The target was a methyltransferase domain protein from Lysobacter, and the binder was a small protein of 66 residues.

Target sequence: MQARTPDRILWAVERLDPAAADELLEIGCGNGAAVASICPRLDRGRITAIDRSPAAIAAATRRNAAHIASGKAVFLATELACFESSAHRFDKAFAVNVNVFWLRPTVELRVLARVLKPGGALCLVFQPPSESQLDSIATACAERLVAQGFVAIRTVRHRLENGAAVCVHALWGER

Starting binder sequence: MARATRRYVLRADPDEETSLTFRVDGRIYTQPLPGGYEYIVEFDRDDDGRPNLTSIRRRRMRDRRR

A model of the two together, with the target as the first chain:
């Protein structure tokens, strides 16, 4: 157990509900706290974690050195818009407090639609500094997901110790 | 032309506020989902190829904490 894992990270991992064999993508991984929480649950599964900040990736790499060595975790310094991956690779993707998803995520959602498996899940968790922003963030995010063709978009609100949070959960369907 | 209905199962935990956002006939709706149920939702594609909600059903949720 590492001290100081933020409650929003633990809640996001609960929402994501990683399976032992899942192929996972984290967008905006920061210092790798979510990867550290997830990797003990993985058996044959893997997590790829990206962040645009090379300093964040360096910190995440140090935190998760054992999981990198075992092959459970890969970290890449890149933006989602530039992320290169085979199509239909990931069972689940998630992000915590990555605000592009409620601003103008057109390119980003297109990348996610391509790299998620049919039926794959996207979990977007937000805990803004002001709780008054929760409804507008959740609404904007959900509407952008619908517009991109995601399905089964559900929004879950929950009170954490340091403020309210929301998870917008969506599935990528295929014809 | 054949259309395939896709079915998904969603949980609405009793201790959380859950809503569903979906498209019907080009409009976007948000509907609260009372907690304590699993929802079976179905989508097909409309004339523009976009997913449209066609069905919501529910069943009592089983405790998964054990």

Structures and outcomes alike were computed rather than measured: each statement about binding below rests on modelled interfaces, not on experiments.

The first step combined two substitutions in the starting binder, S19T and Y29G. S19, on the binder's second strand, paired backbone to backbone with target T155, while Y29, on the third strand, had no steady contact with the target. The double variant was predicted to bind about as well as the parent sequence, which was therefore kept. T19 preserved the backbone pairing with T155, and G29 was as uninvolved as Y29 had been. Binder L10 also came to rest against target R154. The likely reason for the flat result is that the extra methyl group of threonine left the backbone pairing undisturbed.

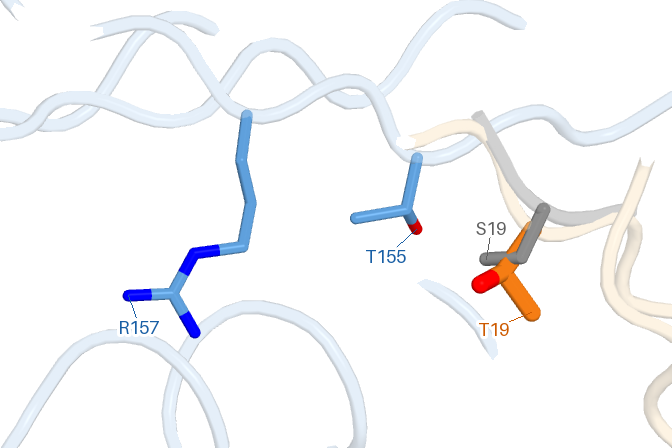
Close-up of S19T, with the old side chain in gray, the new one in orange and target residues T155 and R157 in blue. The close-ups each come from a single predicted structure, whose polar contacts are dashed; only those that persist from model to model count as bonds in the text.

The next step made one substitution, R50M, on the binder's fifth strand. R50 had no steady contact with the target, although the helix carrying A147 lay nearby. The variant scored above the parent sequence and is expected to enhance affinity, so M50 was carried forward. The new side chain packed against target A147. A plausible reason is that a flexible, uncharged methionine suits a small nonpolar neighbor better than a charged arginine does.

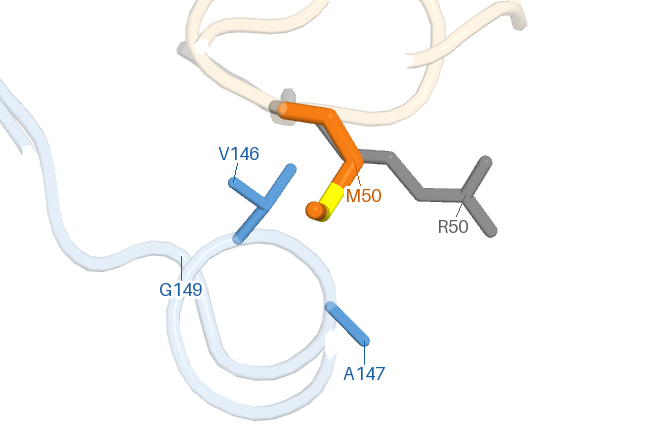
Close-up of R50M, with target residues V146, A147 and G149.

With M50 in place, R11K and L20P were introduced together. R11, on the first strand, made a hydrogen bond from its backbone to target R154; L20, on the second strand, packed its side chain on target A152. The pair scored below the parent sequence and is expected to reduce affinity, so neither substitution was kept. K11 had no steady contact, and P20 made only marginal contact with I153 and R154. Elsewhere, binder R45 gained a salt bridge with target E174 and a side-chain hydrogen bond to the backbone of G149, but Y8 lost its packing on L171 and F43 its packing on A152. The lost contacts probably outweighed the new ones, though the step cannot show which substitution did the harm.

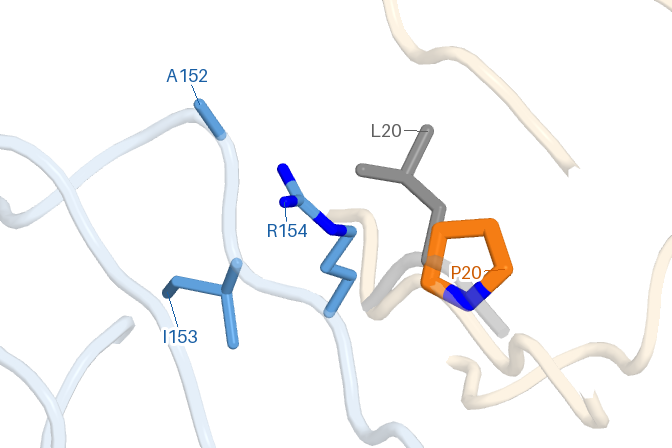
Close-up of L20P, with target residues A152, I153 and R154.

R6Y changed a residue on the first strand. R6 lay against target E174 and formed a salt bridge with it. The substitution left the predicted affinity essentially unchanged, and the parent sequence stood. Y6 still packed on E174 but could not replace the charge pairing. Binder R45 formed a salt bridge with E174 instead, while F43 lost its contact with V151. One arginine standing in for another may explain why so little changed.

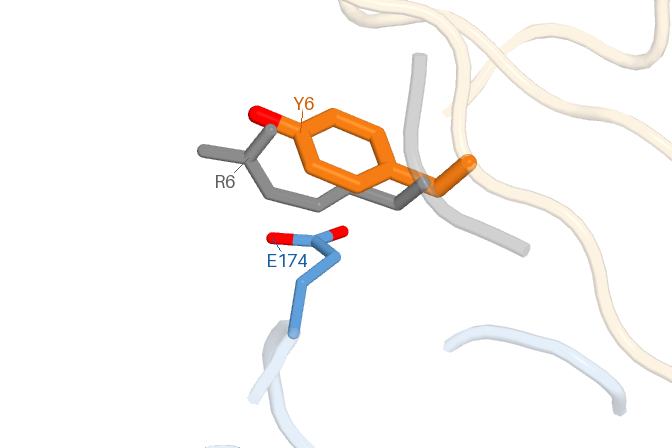
Close-up of R6Y, with target residue E174.

T18D placed an acidic residue on the second strand, where T18 had packed on target R154. The variant scored level with the parent sequence, and T18 was retained. D18 formed a salt bridge with R154 and also packed on V156, while L10 gained contact with R154 and Y8 lost contact with A152. Opposite charges make the new salt bridge reasonable, but its predicted benefit may have been offset by the contact lost at Y8.

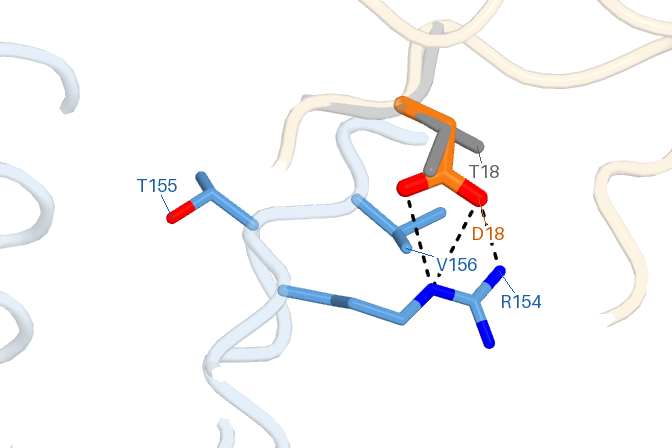
Close-up of T18D, with target residues R154, T155 and V156.

Two neighboring regions changed together in E17P and L20H. E17, in the loop between the first and second strands, paired backbone to backbone with target R157; L20 packed on A152. This combination scored above the parent sequence and is expected to enhance affinity, so P17 and H20 both joined M50 in the parent sequence. P17 kept the backbone pairing and added side-chain packing on R157. H20 packed on I153 rather than A152, binder E16 gained a hydrogen bond to H158, and F43 lost its packing on A152. The added contact at P17 may have contributed, but the two substitutions were never separated, so neither can be credited alone.

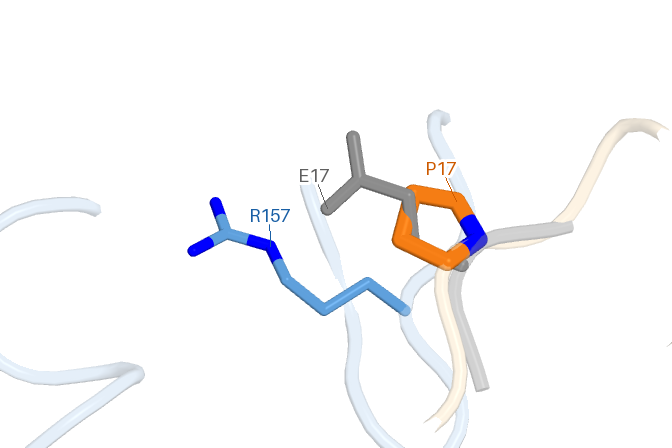
Close-up of E17P, with target residue R157.

R23Y and I28P then altered the part of the binder facing a target helix. R23, on the second strand, and I28, on the third, both packed on target V146. The double variant had about the same predicted affinity as its parent sequence, and the original pair stayed. Y23 made only a faint contact with V146, and P28 packed on E143 instead. Binder F43 gained packing on E174, and R45 gained a side-chain hydrogen bond to the backbone of G149, while Y8 lost contact with L171. These gains may have compensated for weaker packing on V146.

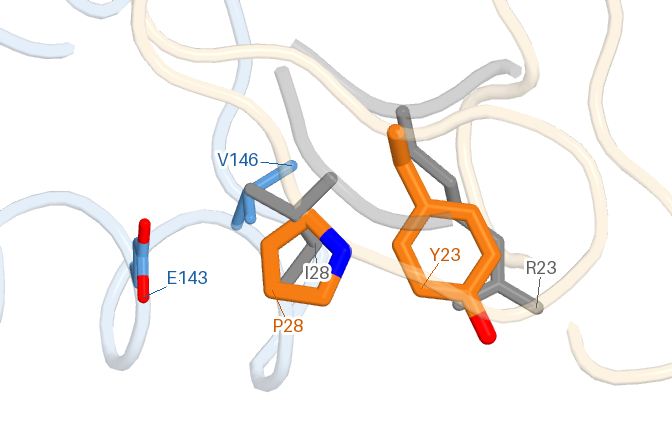
Close-up of I28P and R23Y, with target residues E143 and V146.

R45N shortened a side chain on the fourth strand. R45 made a side-chain hydrogen bond to the backbone of target E174 and packed on R175, a residue of the same charge. No meaningful difference in predicted affinity followed, and R45 remained. N45 only grazed R175. Losing the hydrogen bond may have been balanced by removing one of two neighboring positive charges.

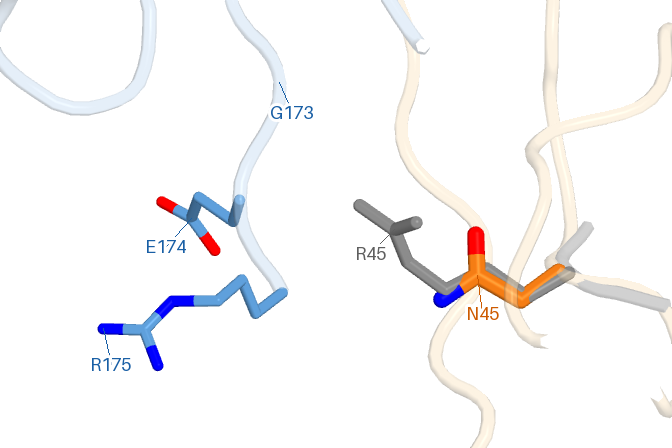
Close-up of R45N, with target residues G173, E174 and R175.

Attention moved to the loop between the first two strands with E16N. E16 formed a salt bridge with target R15, hydrogen-bonded to W11 and H158, and packed on V156 and H158. The variant scored far below the parent sequence, with a large predicted loss of affinity, and was not kept. The model no longer placed the binder reliably on the target, so no contacts can be assigned to N16. Asparagine is polar but uncharged, and cannot form the salt bridge with R15; that is a probable cause.

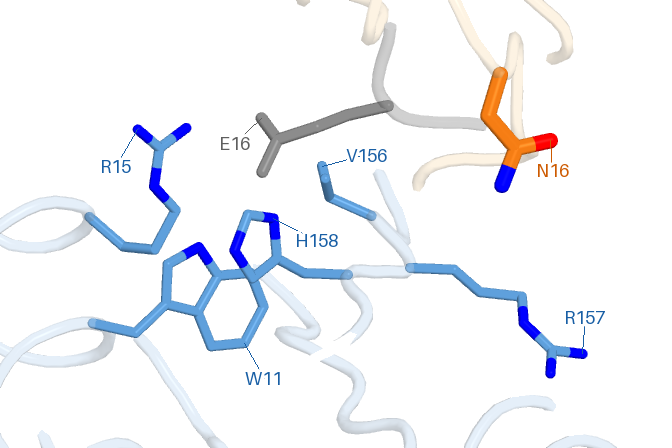
Close-up of E16N, the variant laid onto the earlier design's pose, with target residues W11, R15, V156, R157 and H158.

R11L and E16D were made together. R11 supplied its backbone hydrogen bond to R154, and E16 held the same contacts with W11, R15, V156 and H158. The pair is expected to reduce affinity greatly, and the parent sequence was retained. Again no dependable placement emerged. Aspartate keeps the negative charge but is shorter than glutamate, so it may not have reached the same partners; R11L could also have contributed.

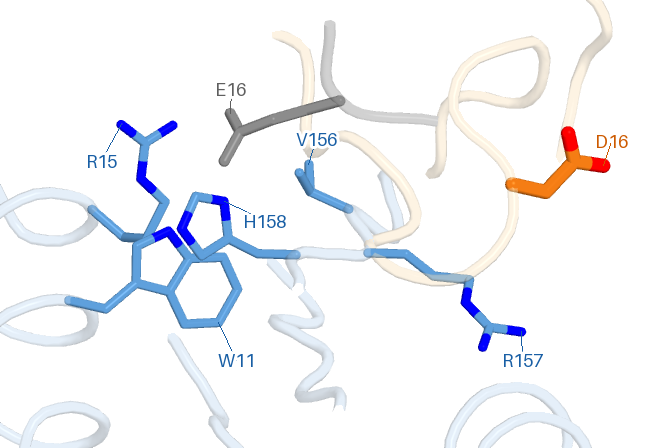
Close-up of E16D, the variant laid onto the earlier design's pose, with target residues W11, R15, V156, R157 and H158.

Y8M and R23W replaced two residues that packed on the target. Y8, on the first strand, lay against V151, A152 and L171, and R23 lay against V146. Together they scored far below the parent sequence and were set aside. Yet M8 touched the same three target residues, and W23 still packed on V146. The listed contacts therefore do not explain the large predicted loss, nor do they show which substitution caused it.

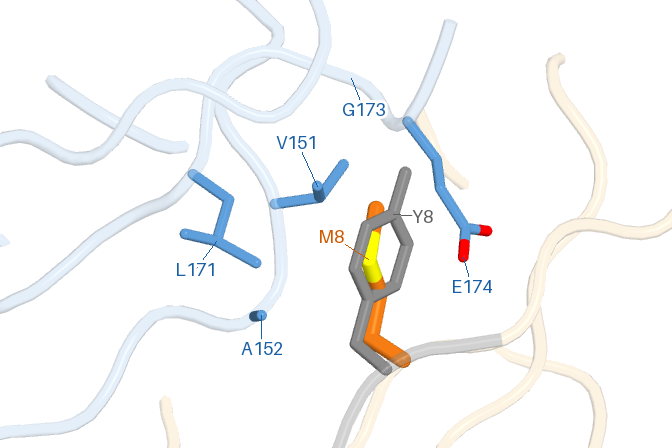
Close-up of Y8M, with target residues V151, A152, L171, G173 and E174.

E16L put a nonpolar side chain at the loop position that had bridged to R15, bonded to W11 and H158, and packed on V156 and H158. A large drop in predicted affinity followed, and E16 was kept. The binder's placement was once more unreliable. Leucine offers bulk but neither charge nor hydrogen bonding, which probably left the polar partners around R15 and H158 unsatisfied.

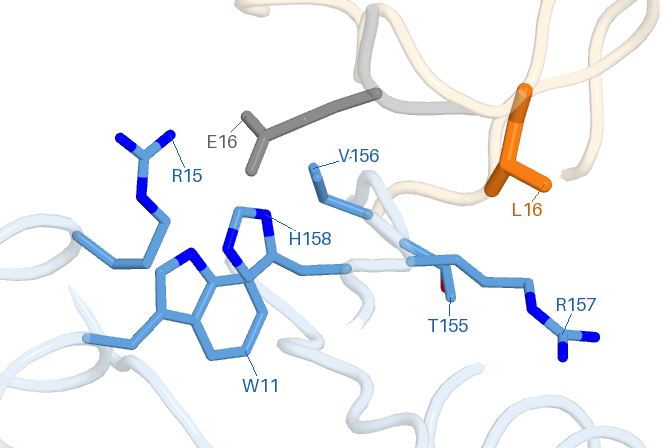
Close-up of E16L, the variant laid onto the earlier design's pose, with target residues W11, R15, T155, V156, R157 and H158.

L10F enlarged a nonpolar residue on the first strand, where L10 packed on target A152. The variant scored far below the parent sequence, so L10 stayed. No trustworthy arrangement of F10 against the target was obtained. Both side chains are nonpolar, so size is the likelier issue: the aromatic ring may have been too bulky for the space beside A152.

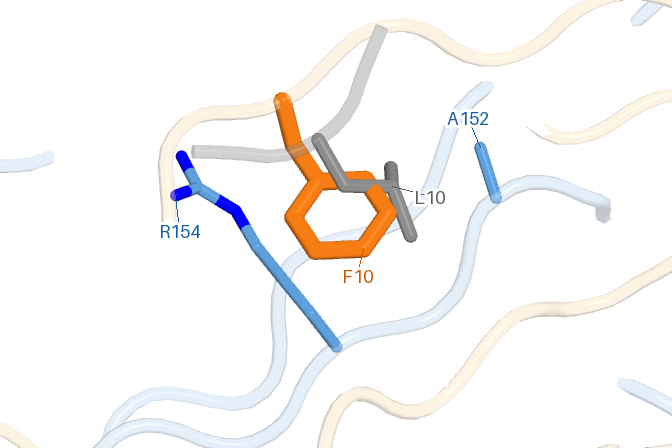
Close-up of L10F, the variant laid onto the earlier design's pose, with target residues A152 and R154.

F43Y added a hydroxyl group to an aromatic ring on the fourth strand. F43 packed on target V151. The substitution scored above the parent sequence and is expected to enhance affinity, so Y43 was carried forward. Y43 packed on both V151 and A152, and its side chain hydrogen-bonded to the backbone of A152. Tyrosine probably helped by keeping the nonpolar ring while adding a polar group that could meet the exposed backbone.

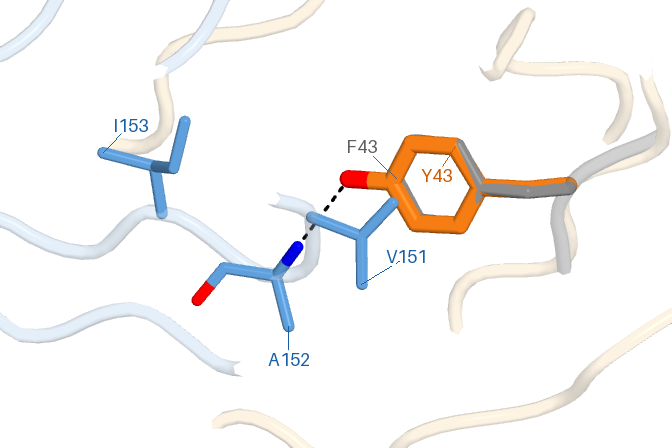
Close-up of F43Y, with target residues V151, A152 and I153.

L10I and E16S were introduced together. L10 packed on A152, while E16 made its salt bridge with R15, packed on V156 and hydrogen-bonded to H158. The double variant scored far below the parent sequence, and neither change was adopted. The model gave no reliable contacts for I10 or S16. Serine is small and uncharged, so loss of the salt bridge with R15 is a likely contributor; the effect of L10I cannot be separated from it.

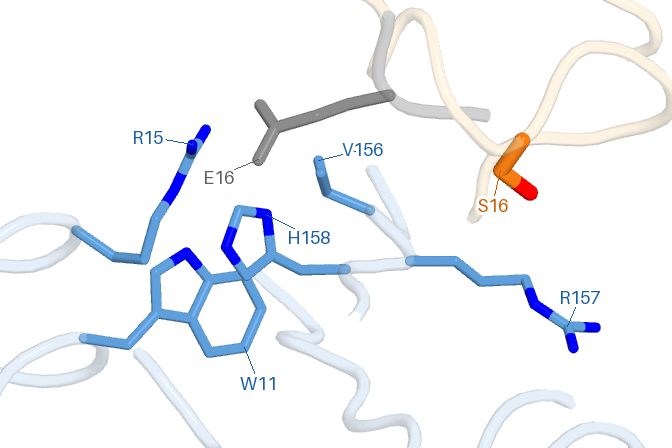
Close-up of E16S, the variant laid onto the earlier design's pose, with target residues W11, R15, V156, R157 and H158.

The best design overall was the parent sequence carrying R50M, E17P, L20H and F43Y. It scored far above the starting binder, and its interface was modelled with confidence.

Final binder sequence: MARATRRYVLRADPDEPTSHTFRVDGRIYTQPLPGGYEYIVEYDRDDDGMPNLTSIRRRRMRDRRR

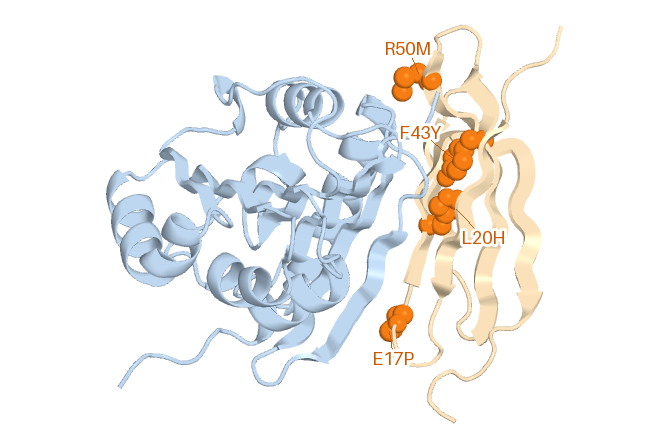
The whole final complex, with the target in pale blue, the binder in pale orange and the side chains that differ from the start as orange spheres.

For this target, the predictions most clearly favored glutamate at binder position 16. It needs both negative charge and reach to engage R15 and H158; asparagine and leucine each failed alone in the models, and aspartate and serine failed in combinations. Position 10 favored leucine beside A152, and phenylalanine there is best avoided. Position 43 favored tyrosine, which combines packing on V151 and A152 with a hydrogen bond to the backbone of A152. Position 50 favored a flexible nonpolar side chain against A147.

Proline at 17 and histidine at 20 were favorable as a pair, with their separate effects unresolved. In the final model P17 contacted R157, whereas H20 had no listed contact. Positions 6, 18 and 45 tolerated the single changes tried, so their contacts with E174, R154 and R175 appear adjustable. Changing Y8 and R23 together, or R11 and L20 together, is best avoided, although which residue matters more in each pair remains open.